The binder covers one face of a helix on the bacterial UPF0102 protein DDW31_08605, along with the loop that follows it and a lysine on a nearby strand. This surface is rich in basic side chains, with two threonines along the helix and a pair of tyrosines toward one end.

The target sequence is: MKRGEKGEEQAVNHLLEQGCRIAERNWRSGRKGEIDIIAYDGEVLVFVEVKTRSRGSLGGPLEAVTAAKRKQLTRLATDYLYRTGLYGRVDCRFDVVGIMSAPGGVKLEHIRDAFRG

The starting design, a 72-residue minibinder, is: QRRKEAFAAAMRRIAERIPRLSRAEFHRAQQEAYNQFGDPDPEQLDQFMEVERAFDEMQARRSGRRGRGRRQ

Predicted structure:
Amino acid sequence: MKRGEKGEEQAVNHLLEQGCRIAERNWRSGRKGEIDIIAYDGEVLVFVEVKTRSRGSLGGPLEAVTAAKRKQLTRLATDYLYRTGLYGRVDCRFDVVGIMSAPGGVKLEHIRDAFRG
Amino acid sequence: QRRKEAFAAAMRRIAERIPRLSRAEFHRAQQEAYNQFGDPDPEQLDQFMEVERAFDEMQARRSGRRGRGRRQ
């Protein structure tokens, strides 16, 4: 609960530091799932998956996004683009931000253009 | 089931028009279908994506900037 929210906050702060503007957080499309962060990097719309890792978690920041997750995210991004009327009007990409909480603090890895939709 | 069949028919109609659509016309047709059927399920979203891929493939062939150069 708080760990997920803390990881997302760290990812948001990182994106802001990189000059991105946050458009949505936790955007949900009914039962189809949700996108953790949607942001603009200049004119590019960026769909961001946040992966947090704590002791015992398999969702570490270095773990590759599975094919199933890529398909889900692509569906959600497509749905977002049509629902907002942006389809065909913006360039898009998918990023992954990995957050690892460790005794010495937080480690962050940002993989730009992590996969194609 | 009837709704799914109507959606599939709409996707087929757009796909049949692909050779004749500009990019702007294609995007409008897809948006109109989305608006008509609203809240598509995952399979229907896959169909939107599949039709878009077909459009992009057709556009690549038609771009012709590297095309045949009038070769017969």
């Amino acid at each position: 609960m708080k760990r997920g929210e803390k990881g997302e906050e760290q990812a948001v702060n990182h994106l802001l530091e990189q000059g991105c503007r946050i458009a949505e957080r936790n955007w949900r499309s009914g039962r189809k799932g949700e996108i953790d962060i949607i942001a603009y990097d200049g004119e590019v719309l960026v769909f961001v998956e946040v992966k947090t890792r704590s002791r015992g978690s398999l969702g570490g920041p270095l773990e590759a996004v599975t094919a199933a997750k890529r398909k889900q995210l692509t569906r959600l991004a497509t749905d977002y683009l049509y629902r907002t009327g942006l389809y065909g009007r913006v360039d898009c990409r998918f990023d992954v931000v990995g957050i690892m909480s460790a005794p010495g603090g937080v480690k962050l890895e940002h993989i730009r253009d992590a996969f194609r939709g | 089931q009837r709704r799914k069949e109507a959606f599939a028919a709409a996707m087929r109609r757009i796909a049949e028009r692909i050779p004749r659509l500009s990019r702007a016309e294609f995007h409008r047709a897809q948006q109109e279908a989305y608006n008509q059927f609203g809240d598509p399920d995952p399979e229907q979203l896959d169909q939107f994506m599949e039709v878009e891929r077909a459009f992009d493939e057709m556009q690549a062939r038609r771009s012709g900037r590297r095309g045949r150069g009038r070769r017969q």

The binder's second helix lies against target Tyr82 and Tyr87, its third runs over target Thr74, Arg75 and Thr78, and the loop between them meets target Lys32 and Arg83. All structures and outcomes here are computed rather than measured, so real binding may differ.

The first design carries D39E and M49Q. Binder Asp39 forms salt bridges with target Lys32 and Arg83, while Met49 rests on target Thr74, Arg75 and Thr78. After these swaps, the binder shows a predicted loss in affinity relative to the parent sequence, meaning the best design so far. Glu39 finds no lasting partner, and Gln49 keeps both threonines, hydrogen bonding to Thr78. Glutamate's extra methylene may misplace the charge, though either swap could be responsible.

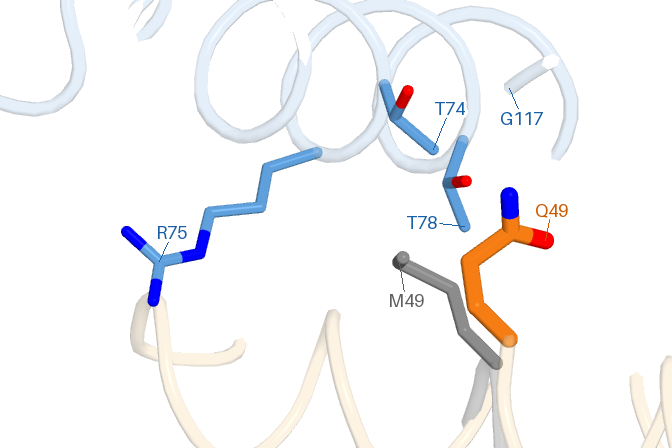
M49Q beside target Thr74, Arg75 and Thr78, with the old side chain gray, the new one orange and target residues blue. Each close-up shows one of several predicted models, with close polar atoms joined by dashes; the description keeps to bonds found in a majority of the models.

Next come L45H and M49Y. Binder Leu45 sits against target Lys32, Arg75 and Asp79, one turn from Met49 on the threonines. With these swaps, the binder is expected to bind far less avidly. The complex cannot be placed reliably, so the new contacts are unknown, but two rigid rings may fit poorly where aliphatic chains lay against the target helix.

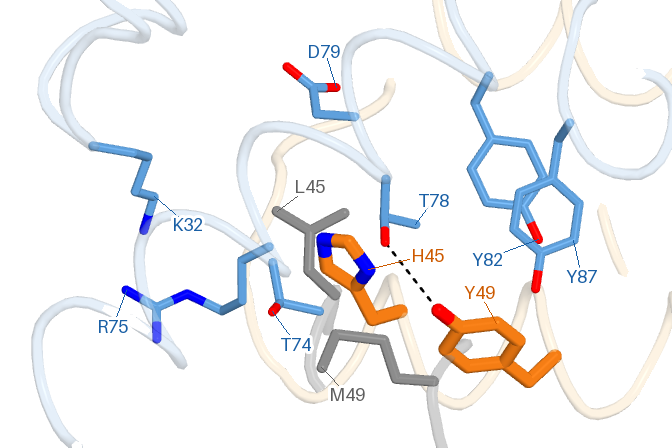
L45H and M49Y with target Lys32, Thr74, Arg75, Thr78 and Asp79.

Another design pairs P40D with E52F. The backbone of binder Pro40 hydrogen bonds to target Lys32, and Glu52 leans on and hydrogen bonds to target Tyr87. As a result of the swaps, computed affinity decreases sharply, and no trustworthy arrangement emerges. Phenylalanine cannot replace that hydrogen bond, and losing proline may loosen the loop, but both explanations are conjecture.

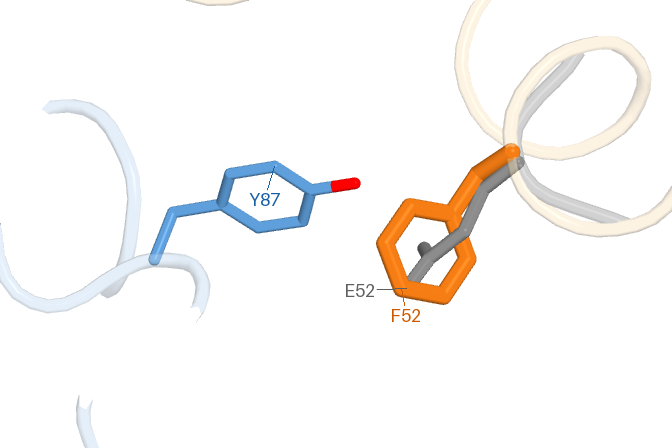
E52F beside target Tyr87, with the variant laid onto the earlier design's pose.

Y34M, D39R and L45V arrive together. Binder Tyr34 touches target Tyr82 and hydrogen bonds to Asp79 and Arg83, while Asp39 and Leu45 both meet target Lys32. After these swaps, the binder shows a large predicted loss in affinity. Its position is too uncertain to read contacts from. An arginine facing target Lys32 and Arg83 would plausibly be repelled, and the other two swaps remove packing surface.

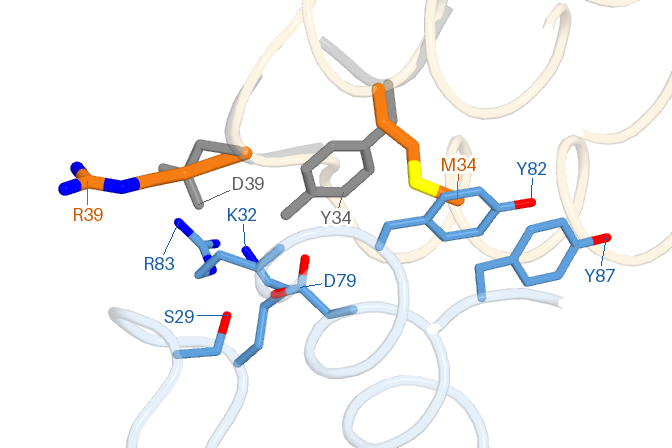
Y34M and D39R near target Lys32, Asp79, Tyr82 and Arg83, with the variant laid onto the earlier design's pose.

D41S alters the connecting loop, and G69R and R70Y the tail. Binder Asp41 only grazes target Lys32, and neither tail residue has a steady partner. With these swaps, the binder is predicted to bind more avidly, and this design becomes the parent sequence. Ser41 still grazes Lys32, Arg69 brushes target Arg116, and Tyr70 stays free, which explains little. Binder Asp39 no longer sits close to target Asp79, so eased repulsion may contribute.

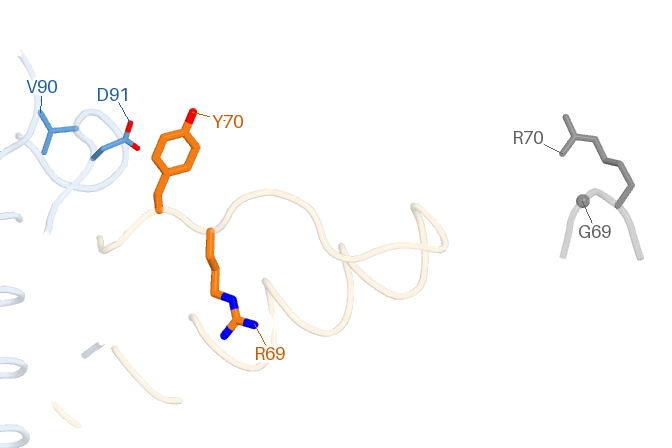
R70Y and G69R near target Val90 and Asp91, with the old binder laid onto the new pose.

On that background come P42Y and M49Y. Binder Pro42 lies against target Lys32 and Arg75, and Met49 against Arg75 and the threonines. As a result of the swaps, modelled affinity falls steeply. The binder shifts, and although Tyr42 adds hydrogen bonds to target Gln72 and the Lys32 backbone, Tyr49 merely skims target Gly117. Both designs with Tyr49 fare badly, suggesting that the threonine patch does not accommodate so large a ring.

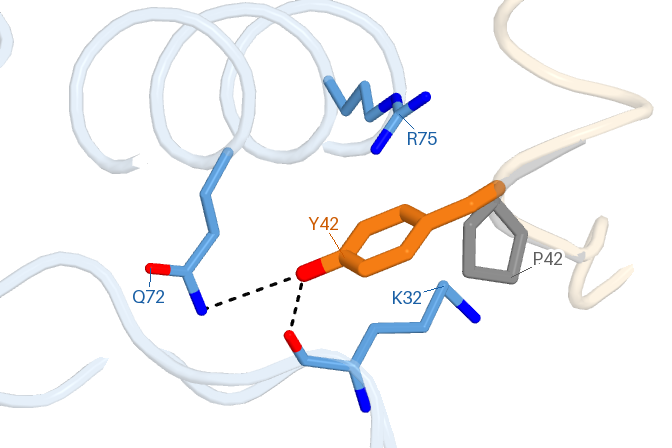
P42Y with target Lys32, Gln72 and Arg75.

H27P and Q30G change the second helix. Binder His27 rests on target Tyr87 and Gly88, and Gln30 touches both target tyrosines, hydrogen bonding to Tyr82. After these swaps, the binder shows a predicted loss in affinity. Pro27 keeps the histidine's partners, but Gly30 hardly reaches Tyr82. The binder moves, bringing its Phe48 onto target Thr78 and Tyr87 and taking Met49 off Thr78. In this sequence, the rearrangement apparently costs more than it returns.

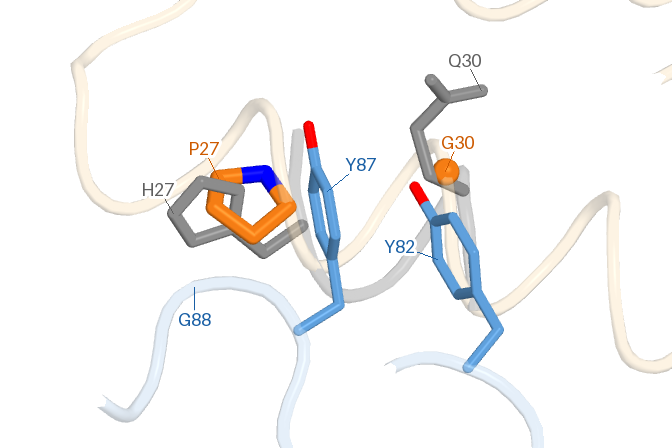
H27P and Q30G with target Tyr82, Tyr87 and Gly88.

H27P is then paired with E52Q, replacing two residues that lie against target Tyr87. With these swaps, the binder is expected to bind less avidly. Pro27 again meets Tyr87 and Gly88, and Gln52 touches and hydrogen bonds to Tyr87, while binder Gln30 slips off that ring. The contacts hardly explain the loss, though giving up a negative charge near a basic surface may matter.

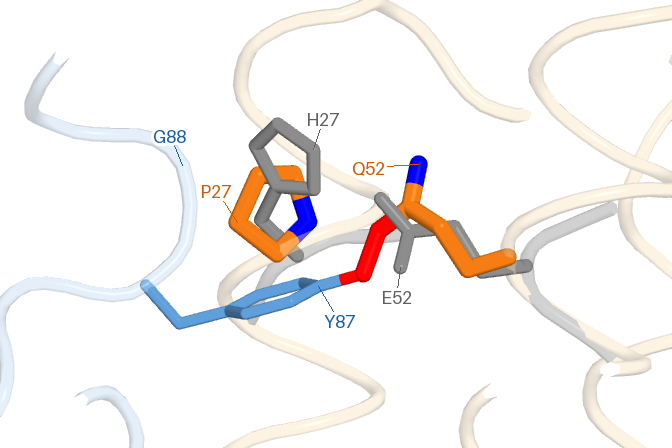
H27P and E52Q with target Tyr87 and Gly88.

The next design has F26L and P42L. Binder Phe26 just brushes target Tyr87, and Pro42 sits on target Lys32 and Arg75. Predicted affinity roughly holds, and the parent sequence stays. Leu26 has no lasting contact and binder Gln30 leaves Tyr87, while Leu42 takes over both of the proline's partners, probably lying along their aliphatic stems.

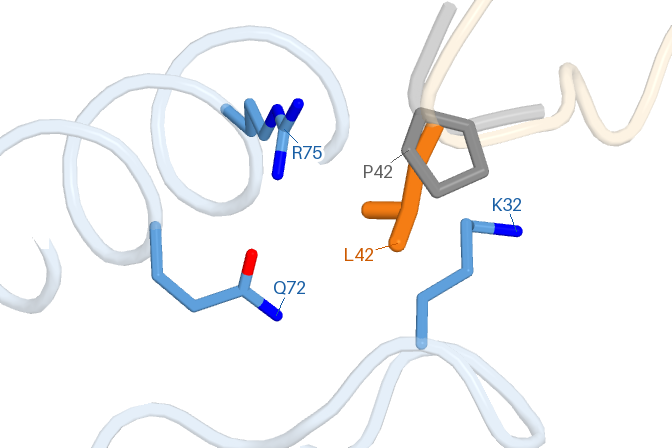
P42L with target Lys32, Gln72 and Arg75.

H27P and P42L now come together, replacing the histidine on target Tyr87 and Gly88 and the proline on target Lys32 and Arg75. After these swaps, the binder shows approximate parity in computed affinity with the parent sequence, which is retained. Both new residues keep the old contacts, suggesting that simple nonpolar packing suffices at either site.

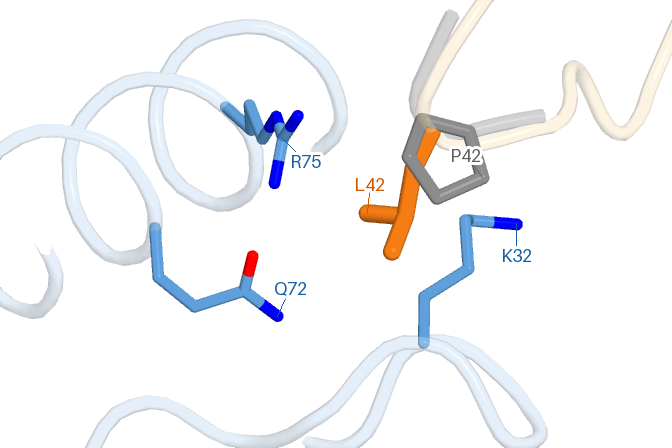
P42L beside target Lys32, Gln72 and Arg75.

Q30G is next combined with P42L, removing the glutamine that spans the target tyrosines and the proline at target Lys32 and Arg75. With these swaps, the binder is predicted to bind less avidly. Leu42 keeps its partners, but Gly30 scarcely meets Tyr82, binder Met49 leaves target Thr78, and binder Asp39 again approaches target Asp79. Since Leu42 was tolerated in two other pairings, glycine is the likelier cause on this background.

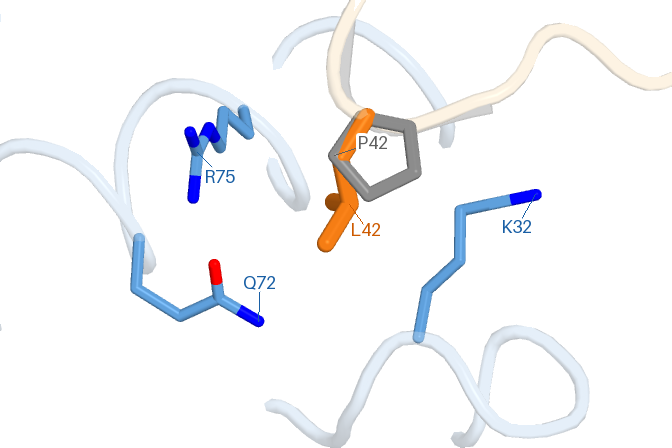
P42L and the neighbouring target residues Lys32, Gln72 and Arg75.

Another design joins P42L to M49V. Binder Pro42 and Met49 share target Arg75, the former also touching Lys32 and the latter Thr74 and Thr78. As a result of the swaps, predicted affinity increases, and both enter the parent sequence. Leu42 keeps the proline's contacts, and Val49 keeps the threonines. Binder Asp46 now lies against Arg75, and binder Arg53 hydrogen bonds to the backbone of target Gly117. Valine is not tested alone, but a compact hydrophobe may let the helix settle more comfortably.

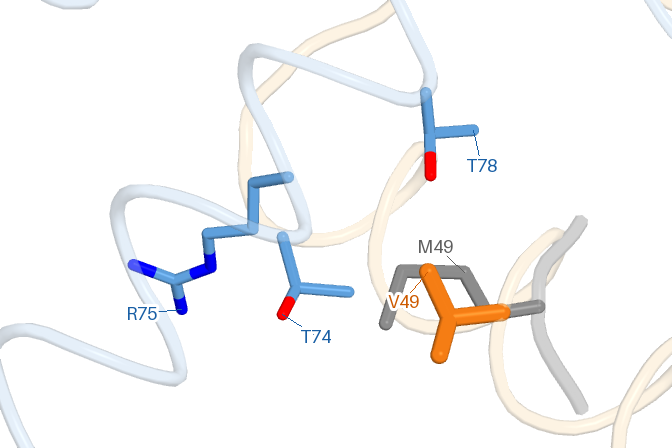
M49V with target Thr74, Arg75 and Thr78.

H27P and Q30G are applied to this parent sequence, where His27 still touches target Tyr87 and Gly88 and Gln30 still hydrogen bonds to target Tyr82. After these swaps, the binder shows a predicted gain in affinity, and both are carried forward. Pro27 keeps its partners and Gly30 only skims Tyr82. Binder Phe26 settles onto Tyr87 and binder Gln72 reaches target Phe94, while Val49 leaves Thr78. The same pair was unfavorable before Leu42 and Val49 arrived, so the smaller side chains may allow a better seating only once the third helix has changed.

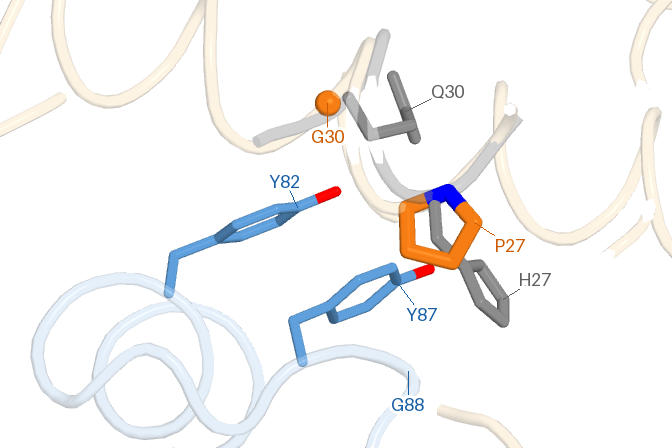
H27P and Q30G beside target Tyr82, Tyr87 and Gly88.

F26S and R53S follow. Binder Phe26 now rests on target Tyr87, while Arg53 lightly touches target Thr74 and Gly117. With these swaps, the binder is expected to bind far less avidly. Neither serine holds a contact, although binder Val49 regains target Thr78 and Glu52 adds a hydrogen bond to target Tyr82. Lost aromatic packing may matter now that Phe26 is engaged, as may the arginine's reach.

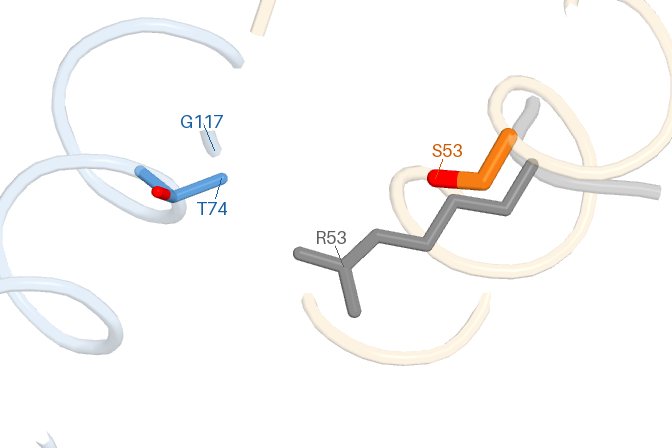
R53S with target Thr74 and Gly117.

Q31L and E52I replace two polar residues. Binder Gln31 lies on target Tyr82 and hydrogen bonds to its backbone, and Glu52 hydrogen bonds to target Tyr87. As a result of the swaps, computed affinity decreases greatly. Leu31 and Ile52 still touch their tyrosines, but both hydrogen bonds are gone, suggesting that packing alone is insufficient at one or both sites.

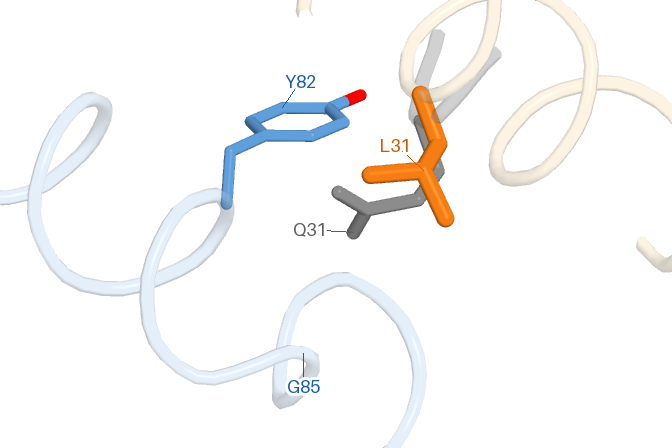
Q31L with target Tyr82 and Gly85.

Y34L is paired with Q72H. Binder Tyr34 hydrogen bonds to target Asp79 and lies against Tyr82 and Arg83, while binder Gln72 rests on target Cys92 and Phe94. After these swaps, the binder shows a large predicted loss in affinity. Leu34 keeps only Tyr82, adding a backbone hydrogen bond, and His72 just grazes target Asp91. Binder Phe48 moves from Tyr82 to target Thr78 and Tyr87. Both designs lacking Tyr34 fare badly, which points to its ring and hydroxyl without isolating them.

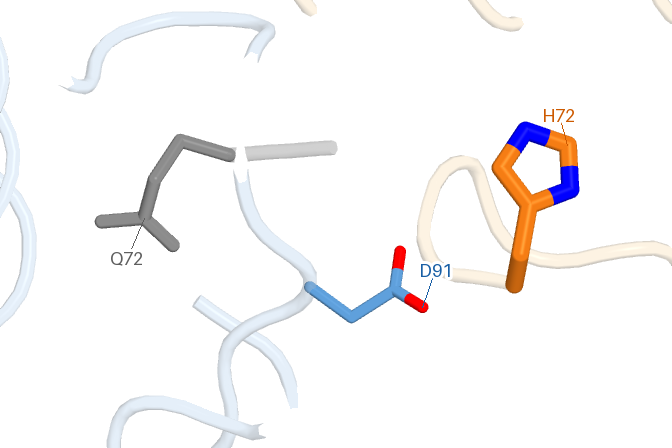
Q72H near target Asp91, with the old binder laid onto the new pose.

The best design overall carries H27P, Q30G, D41S, P42L, M49V, G69R and R70Y, and is predicted to bind far better than the start, through a well-defined interface.

Its sequence is: QRRKEAFAAAMRRIAERIPRLSRAEFPRAGQEAYNQFGDPSLEQLDQFVEVERAFDEMQARRSGRRGRRYRQ

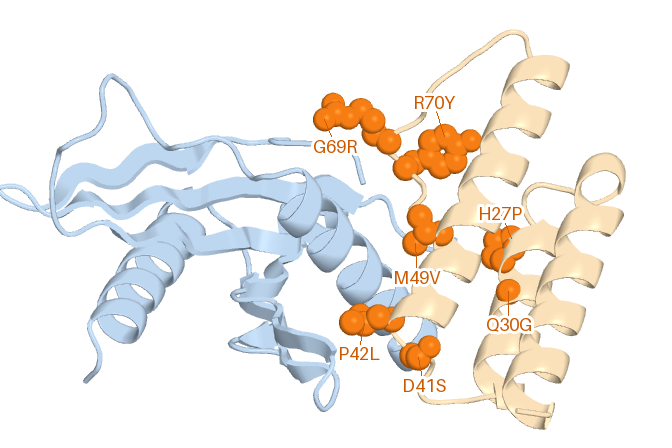
The whole final complex, with the target pale blue, the binder pale orange and side chains that differ from the start as orange spheres.

For this target, the predictions favor acidic residues facing the basic ones: binder Asp39 at target Lys32 and Arg83, and Asp46, never varied here, at target Lys71 and Arg75. Along the target helix they favor aliphatic side chains on the binder, with leucine or proline at 42, leucine at 45 and a compact valine at 49. Around target Tyr82 and Tyr87 they favor packing from binder Phe26, Pro27 and Phe48, together with hydrogen bonds from binder Gln31 to the Tyr82 backbone, Tyr34 to Asp79, and Glu52 to Tyr87.

Because the swaps came in groups, the cautions are inferences, but the predictions argue against a bulky ring at binder position 49, a longer or positive side chain at 39, and nonpolar replacements at 31, 34 and 52. Glycine at 30 is favored only in the company of Pro27, Leu42 and Val49, so it should not be transplanted on its own.